The target is an ArsR-family transcriptional regulator from Bacillales, possibly just one domain of the full protein. The binding site spans several strands and the helices and loops beside them, and the binder is a 117-residue nanobody. Every structure and outcome here comes from a computer prediction, and none is a laboratory measurement.

Target sequence: MENFECRNTEVVLEKFQVVTPIFQALGDENRQQIIMLLLESKQMNVTQITDKMEISRPAVSHHLKILRQAELIVSDRHGKEIFYSIIAGEFLKQVKDLLQAIESNY

Starting nanobody: QVQLQESGGGLVQAGGSLRLSCKASGIISRIIQTTWYRQAPGKERELVALIFRSGRTRTVDSVKGRFTISRDNVQNTVYLEMNNLKPEDTAVYYCNADLEGEDDDYWGQGTQVTVSS

This is the structural model for those sequences.
């Protein structure tokens, strides 16, 4: 690893790796729609989300799993129901960290 | 399948500390979120703290600064460090695991925490 250019490139690469799952999760129109619904409501369960979408309940559940794996949403069990909500602050911080790393090198 | 077993509960005086443990076994590599919940008598179960597979954590405002969630990946155990305990923290504490690729979650049996004045 080269001292000057490799260290700066390594920091930027690390920040890209942190945000890559976020970009992959948000690169789908259905997942974007789910995010918009959760931004408008504090929390929603799968039935509430499905009622506002043009896809099946299993498809909604699939998209929610992808969003959970990207840590864009949290799940909170209320009895027999699972409610989902956005983790906006963590997403914004990670993207800002990447942008700052890029600006510092370019 | 994942099995969760809580431990570390008990009786403690107000201002005291306890550390709860949630040991996971089974297909633990697919756990994406581990969450501590608590349920006081006559109240609904409520989320207290959670930790993602990445290690990122979140704690509700009512216990922020007093409770800390952490994970030991060698022991496959998630901890809830509870400091400056108050009588209103008295509850059964439950560990919950949310798994990648599954709709259902997994629960432990719960551990009682009793804080006396």
């Amino acid at each position: 690893m080269e001292n000057f250019e490799c260290r700066n490139t390594e920091v930027v690469l690390e920040k890209f790796q942190v945000v890559t799952p976020i970009f992959q999760a948000l690169g789908d129109e259905n997942r974007q729609q789910i995010i918009m619904l959760l931004l408008e409501s504090k929390q929603m369960n799968v039935t509430q989300i499905t009622d506002k979408m043009e896809i099946s309940r299993p498809a909604v559940s699939h998209h929610l799993k992808i969003l959970r794996q990207a840590e864009l949403i949290v799940s909170d069990r209320h009895g027999k129901e699972i409610f989902y909500s956005i983790i906006a602050g963590e997403f914004l911080k990670q993207v800002k960290d990447l942008l700052q790393a890029i600006e510092s090198n370019y | 399948q994942v099995q969760l077993q809580e431990s570390g509960g008990g009786l403690v005086q107000a201002g005291g500390s306890l550390r709860l443990s949630c040991k996971a076994s089974g297909i633990i590599s697919r756990i994406i979120q581990t969450t501590w919940y608590r349920q006081a008598p006559g109240k609904e179960r409520e989320l207290v703290a959670l930790i993602f597979r990445s290690g990122r954590t979140r704690t509700v405002d009512s216990v922020k600064g007093r409770f800390t969630i952490s994970r030991d990946n060698v022991q496959n155990t998630v901890y809830l460090e509870m400091n400056n305990l108050k009588p209103e923290d008295t509850a059964v504490y439950y560990c919950n695991a949310d798994l990648e690729g599954e709709d259902d979650d997994y629960w432990g049996q719960g551990t009682q925490v009793t804080v006396s004045s």

Residues are numbered sequentially along each chain, not by an antibody scheme. All substitutions are in the binder, and each variant is compared with the parent sequence, the best design up to that point.

## Phe52His + Arg58Val + Asp103Val

In CDR2, Phe52 rests against target Glu71, Val74 and Ile87, and Arg58 grazes target Ile87. Asp103 in CDR3 brushes target Ser61, Lys65 and Ile82. Is the binder predicted to bind worse after Phe52His + Arg58Val + Asp103Val?

Result: Yes, far worse. The variant cannot be placed reliably on the target. Histidine may be too polar for this partly hydrophobic patch, but the three effects cannot be separated.

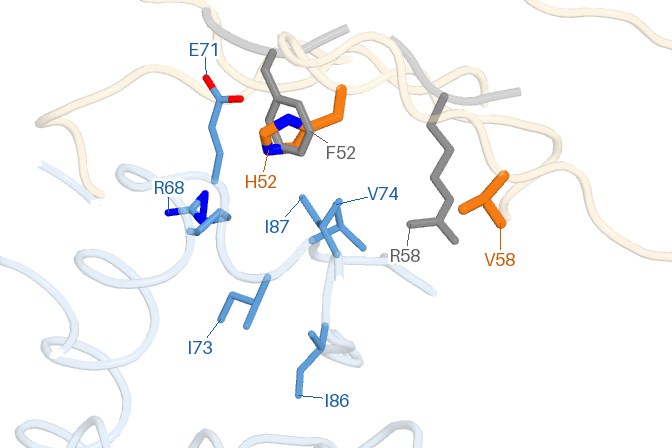
Phe52His and Arg58Val near target Glu71, Val74 and Ile87, with old side chains gray, new ones orange and target residues blue. Only one of the repeated predictions is pictured each time, with dashes for its possible hydrogen bonds; some don't hold up in repeat predictions, and the text doesn't count them.

## Phe52Tyr

Say we engineer Phe52Tyr alone, adding a hydroxyl to the ring that lies against target Glu71, Val74 and Ile87. Is the prediction a gain, a loss or no real change in binding?

Result: A loss. No dependable binding pose emerges. The patch may have little room for a larger, more polar side chain.

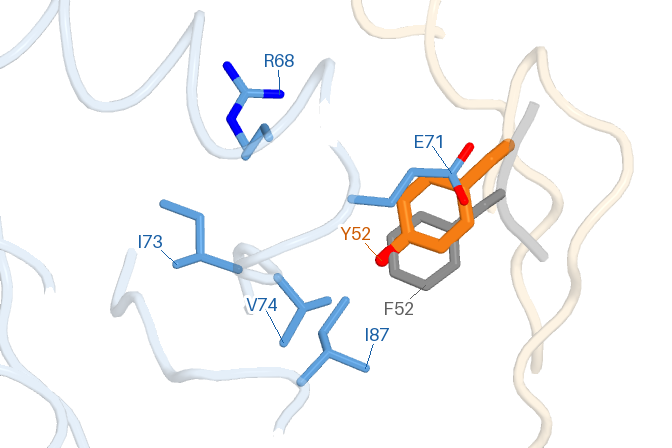
Phe52Tyr beside target Glu71, Val74 and Ile87.

## Asp98Leu

Asp98 in CDR3 lies against target Arg68, forms a salt bridge with it and hydrogen-bonds to target Ser75. Does the Asp98Leu variant hold the target more tightly in the model?

Result: Seemingly yes, by a wide margin, and it becomes the parent sequence. Leu98 only skims target Arg68, Ser75 and Ile82, while binder Gln33 now also packs against target Ser75. Stripping water from the aspartate may have cost more than its polar bonds repaid.

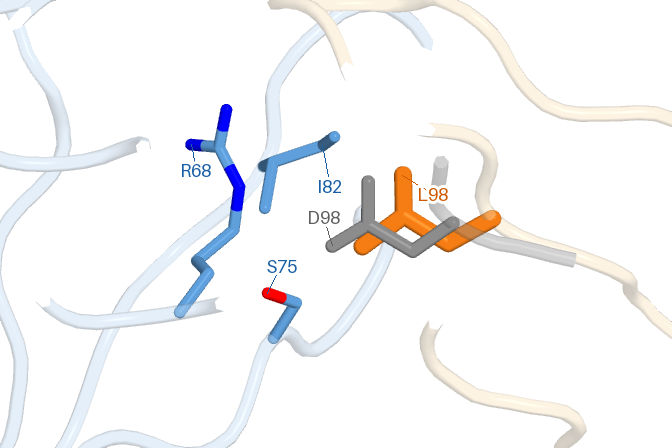
Asp98Leu among target Arg68, Ser75 and Ile82.

## Arg53Leu

Arg53 in CDR2 makes only glancing contact with target Glu71. Is binding expected to be worse after Arg53Leu?

Result: Yes, much worse. Leu53 grazes the same glutamate, and binder Gln33 loses its packing against target Ser75. These small shifts do not explain so large a drop, though losing a positive charge near Glu71 could contribute.

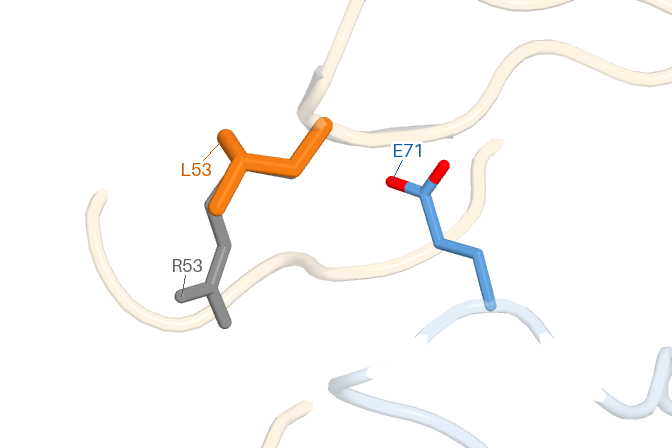
Arg53Leu next to target Glu71.

## Gln33Thr + Phe52Leu + Asp105Thr

Gln33 in CDR1 packs against target Ser75 and hydrogen-bonds to its backbone. Phe52 contacts target Glu71 and Ile87, and Asp105 in CDR3 forms a salt bridge with target Arg77. With Gln33Thr + Phe52Leu + Asp105Thr, does predicted binding rise, fall or stay level?

Result: It falls. Thr33 has no stable contact, Thr105 hardly reaches target Arg77, and Leu52 adds target Val74. Elsewhere in the binder, Arg58 gains hydrogen bonds to target Ser85 and the Ile86 backbone, and Leu98 replaces Ile32 against target Arg68. The lost polar bonds may outweigh the additions.

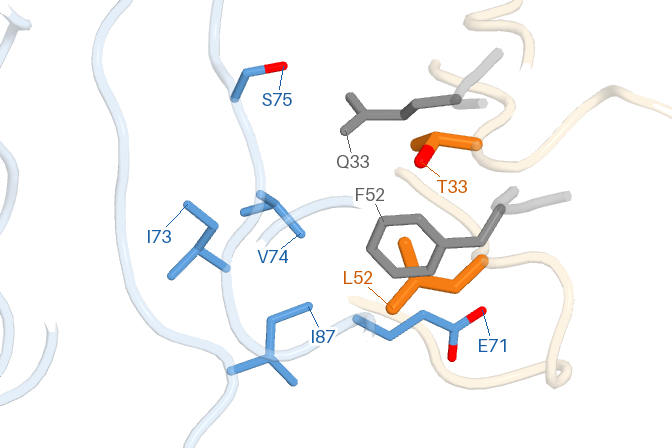
Phe52Leu and Gln33Thr with target Glu71, Val74, Ser75 and Ile87.

## Phe52Leu

Phe52Leu by itself puts a smaller, branched side chain in place of the ring touching target Glu71 and Ile87. Is this variant predicted to grip more tightly?

Result: Seemingly yes, and it is the new parent sequence. Leu52 packs against target Glu71 and Val74, and binder Arg58 again hydrogen-bonds to target Ser85 and the Ile86 backbone. A compact hydrophobic residue probably lets CDR2 settle against the strand.

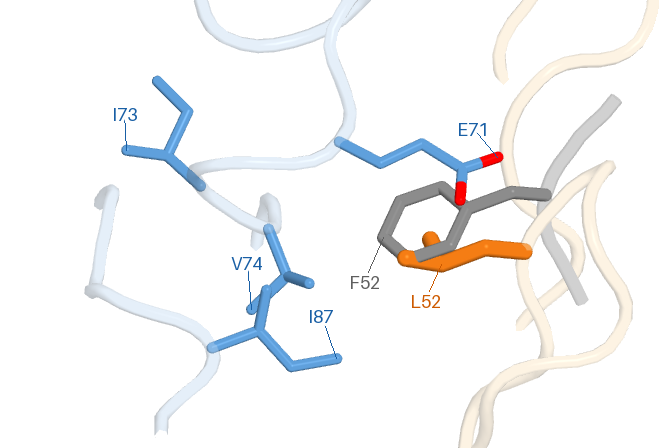
Phe52Leu facing target Glu71, Val74 and Ile87.

## Gln33Arg

Gln33 still sits against target Ser75, hydrogen-bonded to its backbone. Does Gln33Arg make this a worse binder in the prediction?

Result: Yes, far worse. The model finds no convincing placement for the variant. Arginine is probably too long, and its charge too hard to accommodate, where glutamine's neutral amide fits.

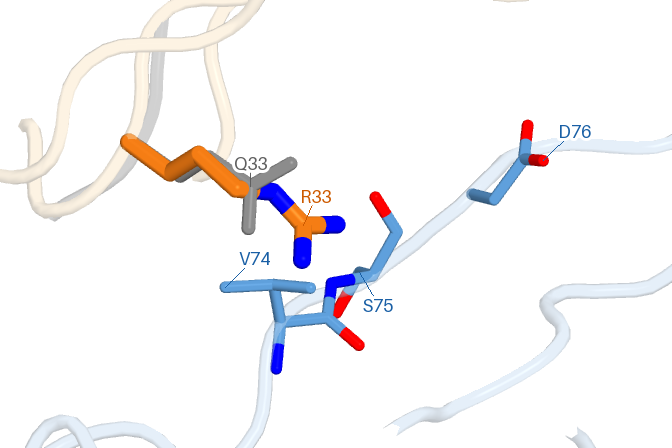
Gln33Arg, overlaid on the parent's pose, near target Val74, Ser75 and Asp76.

## Arg58Phe + Leu98Ala + Asp105Val

Arg58 hydrogen-bonds to target Ser85 and the Ile86 backbone, Leu98 skims target Arg68 and Ser75, and Asp105 pairs with target Arg77. Say we introduce Arg58Phe + Leu98Ala + Asp105Val: a modelled gain, a loss or no real change?

Result: A loss. Phe58 finds no lasting partner, Ala98 just brushes target Arg68, and Val105 packs against target Arg77 without a salt bridge. Binder Gln33 also stops packing against target Ser75. Losing several polar bonds may be the cost, but no single substitution can be blamed.

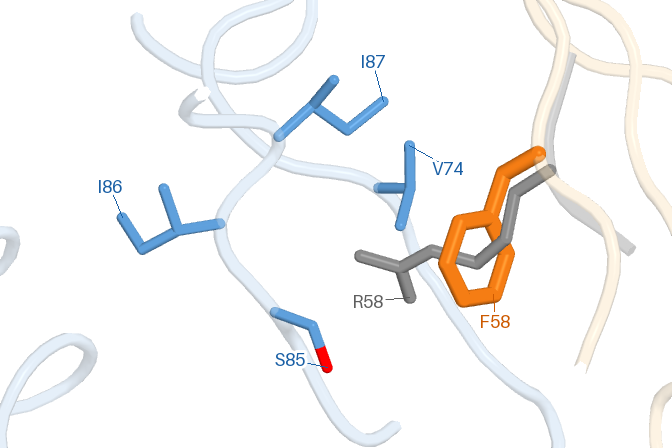
Arg58Phe near target Val74, Ser85, Ile86 and Ile87.

## Gln33Thr

Gln33Thr alone shortens the side chain that bonds to the backbone of target Ser75. Is a tighter hold predicted?

Result: Seemingly not; the grip loosens sharply. Thr33 keeps no consistent contact, probably because it cannot reach the strand. This substitution could account for the decline of the earlier triple variant containing it.

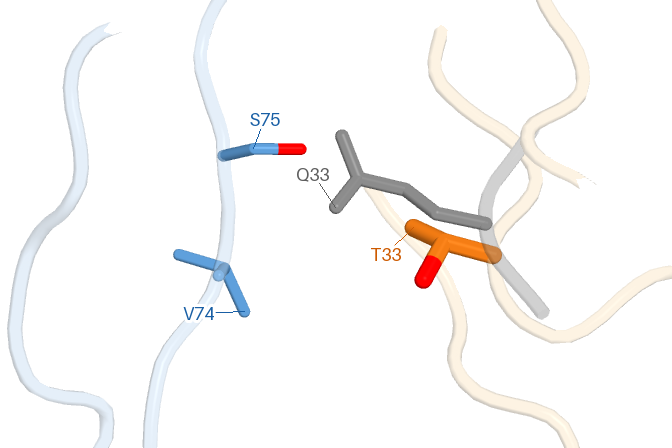
Gln33Thr opposite target Val74 and Ser75.

## Gln33Leu + Leu50Ile + Thr57Asp

Gln33 bonds to target Ser75, while in CDR2 Leu50 rests on target Val74 and Thr57 grazes target Ile87. Is binding computed to be worse after Gln33Leu + Leu50Ile + Thr57Asp?

Result: Yes, much worse, and the pose becomes uncertain. Leucine's side chain cannot make glutamine's hydrogen bond, which fits the other results at position 33, although the other two substitutions may also hurt.

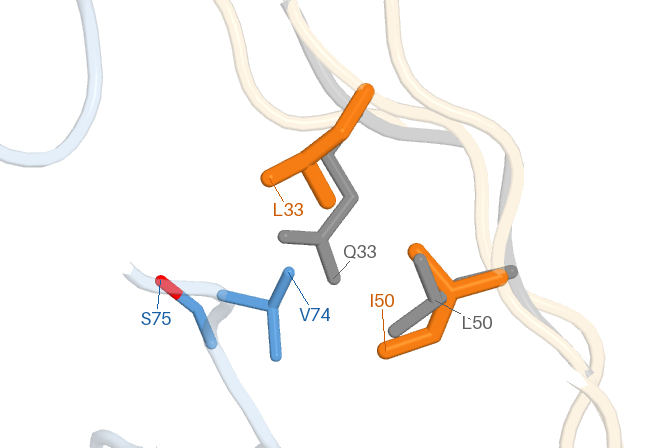
Gln33Leu and Leu50Ile, overlaid on the parent's pose, by target Val74 and Ser75.

## Arg58Lys

Arg58 supplies hydrogen bonds to target Ser85 and the Ile86 backbone. Say we make Arg58Lys, keeping the charge. Should we expect a gain, a loss or no real change in binding?

Result: No real change is predicted, so the parent sequence stays. Lys58 only lightly touches target Val74, Ser85, Ile86 and Ile87. Arginine's two hydrogen bonds appear dispensable, at least when a long, positive side chain remains.

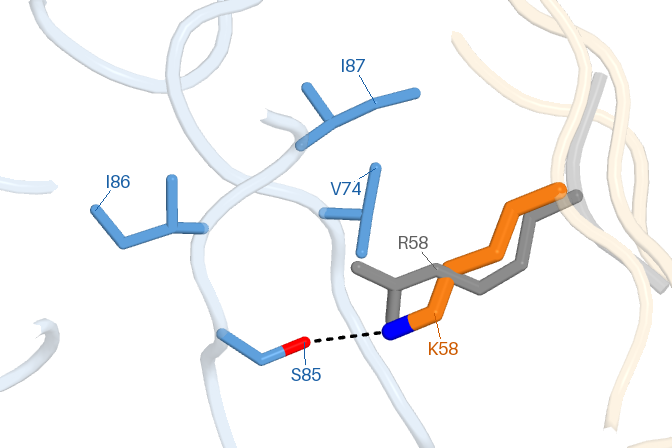
Arg58Lys alongside target Val74, Ser85, Ile86 and Ile87.

## Glu100Asp

Glu100 in CDR3 leans on Gln69 in a target helix. Does the Glu100Asp variant hold on more tightly in the model?

Result: Seemingly not; its grip stays similar, and it is not adopted. Asp100 keeps the packing and adds a hydrogen bond to target Gln69, perhaps worth little because water can bond to the same groups.

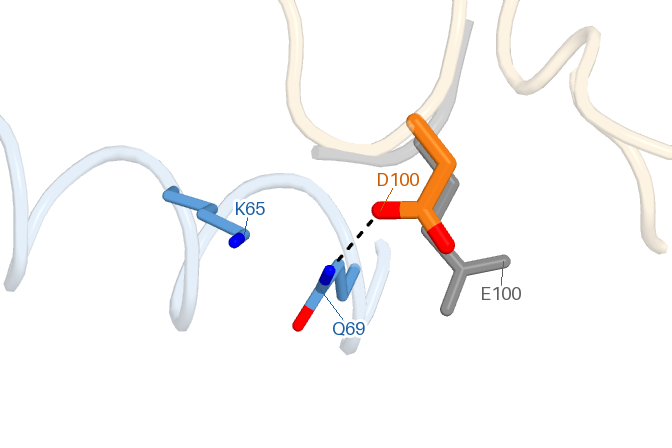
Glu100Asp near target Lys65 and Gln69.

## Gly101Pro

Gly101 in CDR3 lies just within reach of target Lys65 and Gln69. Is predicted binding worse after Gly101Pro?

Result: No, it is about the same, and glycine stays. The Pro101 backbone hydrogen-bonds to target Lys65, and binder Glu100 gains a hydrogen bond to target Gln69. The loop seems to tolerate a rigid residue without profiting from it.

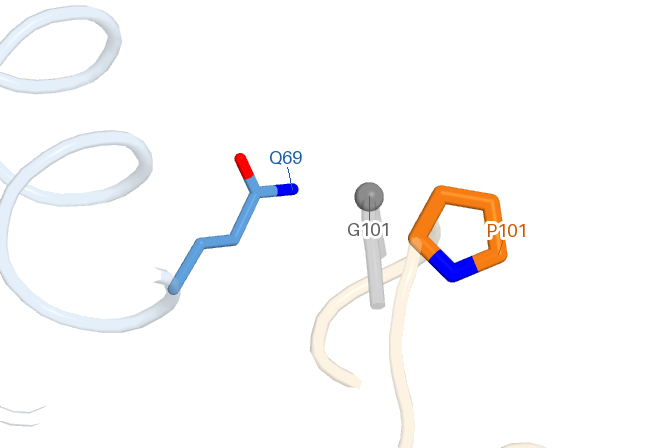
Gly101Pro beside target Gln69.

## Asp105Phe

Asp105 forms a salt bridge with target Arg77. Say we swap in an aromatic ring with Asp105Phe. Does the model show a gain, a loss or no real change in binding?

Result: No real change, and the parent sequence stands. Phe105 packs against target Arg77 and Ile82, which plausibly makes up for the missing charge pair.

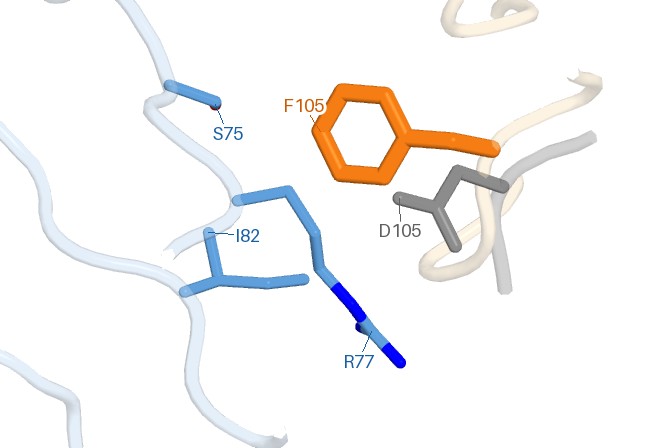
Asp105Phe with target Ser75, Arg77 and Ile82.

## Arg56Ser + Leu98Gly + Glu100Asp

Arg56 in CDR2 packs against target Glu71 and Glu90, making both a salt bridge to Glu71 and a hydrogen bond to its backbone. Leu98 skims target Arg68 and Ser75, and Glu100 leans on target Gln69. Is the Arg56Ser + Leu98Gly + Glu100Asp variant predicted to hold on more tightly?

Result: Seemingly yes, and all three substitutions enter the parent sequence. Ser56 touches only target Glu90, Gly98 has no persistent contact, and Asp100 stays against target Gln69. Binder Gln33 loses its packing against target Ser75. The contacts do not explain the gain. Glu100Asp alone was neutral, which points toward the other two substitutions or the combination.

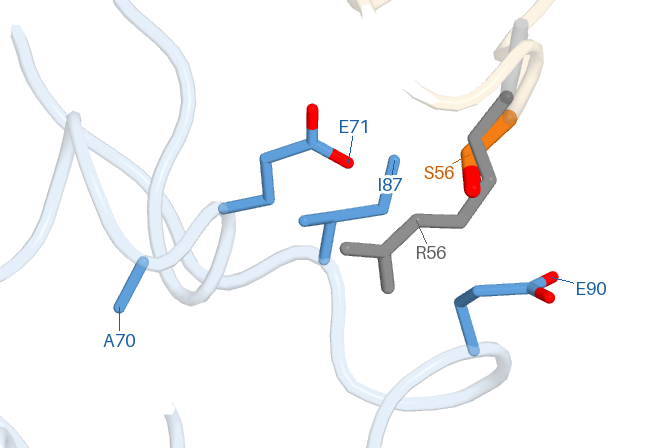
Arg56Ser near target Ala70, Glu71, Ile87 and Glu90.

## Asp100Asn

Asp100 rests against target Gln69. Is the binder expected to bind worse after Asp100Asn removes its charge?

Result: No, it binds about the same in the model, and aspartate is kept. Asn100 makes the same contact, suggesting that a negative charge matters little here.

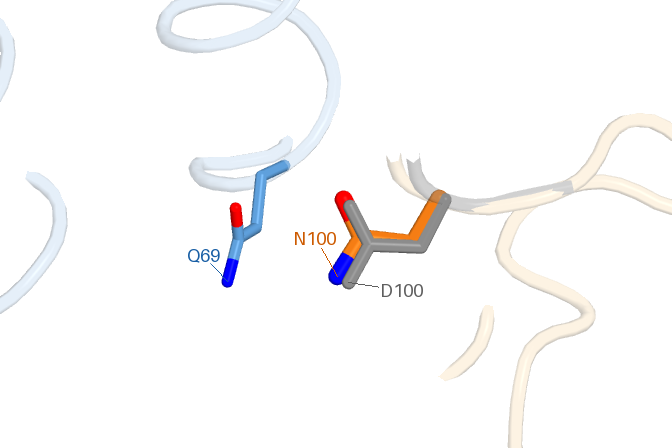
Asp100Asn against target Gln69.

## Leu52Phe

Leu52 now touches target Glu71, Val74 and Ile87. Say we restore the original ring with Leu52Phe. Is the predicted effect on binding a gain, a loss or no real change?

Result: A large loss. Phe52 touches the same three residues, but binder Arg53 loses its backbone hydrogen bond to target Glu71, and binder Arg58 loses its bonds to target Ser85 and Ile86. New salt bridges, from binder Asp100 to target Lys65 and binder Glu102 to target Arg57, do not compensate. The bulkier ring probably keeps CDR2 from seating closely.

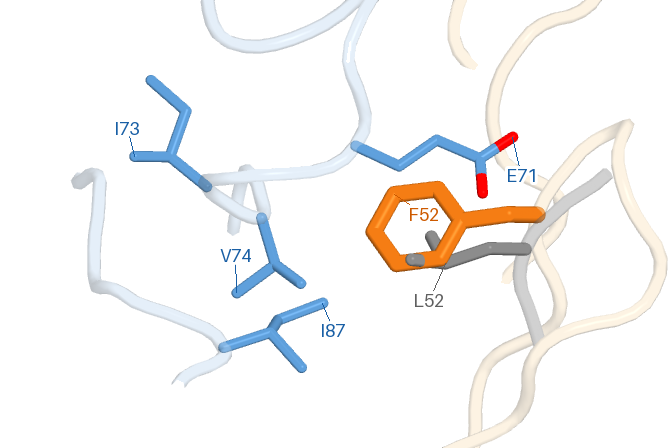
Leu52Phe amid target Glu71, Val74 and Ile87.

## What the target wants from a binder

The best design carries Phe52Leu + Arg56Ser + Asp98Gly + Glu100Asp relative to the start. Its interface is modelled with confidence, and its predicted binding is far better than the starting nanobody's.

Final nanobody: QVQLQESGGGLVQAGGSLRLSCKASGIISRIIQTTWYRQAPGKERELVALILRSGSTRTVDSVKGRFTISRDNVQNTVYLEMNNLKPEDTAVYYCNAGLDGEDDDYWGQGTQVTVSS

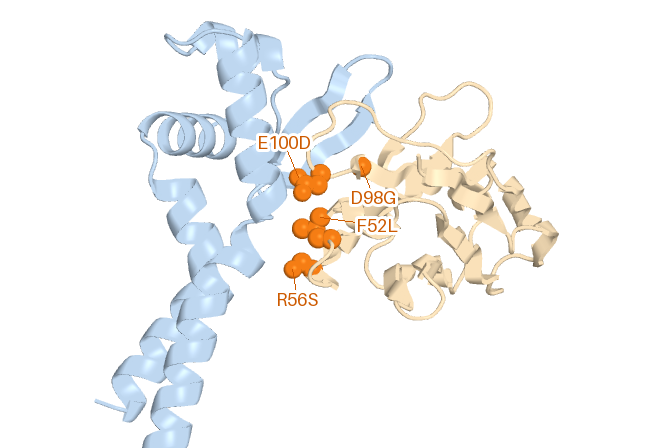
The whole final complex, with the target pale blue, the binder pale orange and side chains that differ from the start as orange spheres.

The predictions favor glutamine at binder position 33, reaching the backbone of target Ser75, and a compact hydrophobic leucine at 52, against target Glu71, Val74 and Ile87. They also favor keeping Arg53, although its contacts do not show why. Position 98 does better uncharged, with leucine or with glycine as part of the final combination.

Several binder residues contribute contacts without having been tested individually. Framework Tyr37, Leu47 and Trp107 cover target Asp76 and Arg77, Leu50 rests on target Val74, and Ser54 hydrogen-bonds to target Glu71. Ile32 and the Glu102 backbone engage target Arg68, while Asp103 pairs with target Lys65.

Other binder positions allow some choice: arginine or lysine at 58, glutamate, aspartate or asparagine at 100, glycine or proline at 101, and aspartate or phenylalanine at 105. The predictions argue against aromatic rings at 52, threonine or arginine at 33, leucine at 53 and aspartate at 98. They also caution against judging a design by its salt bridges, since both Asp98 and Arg56 gave theirs up in variants with better predicted binding.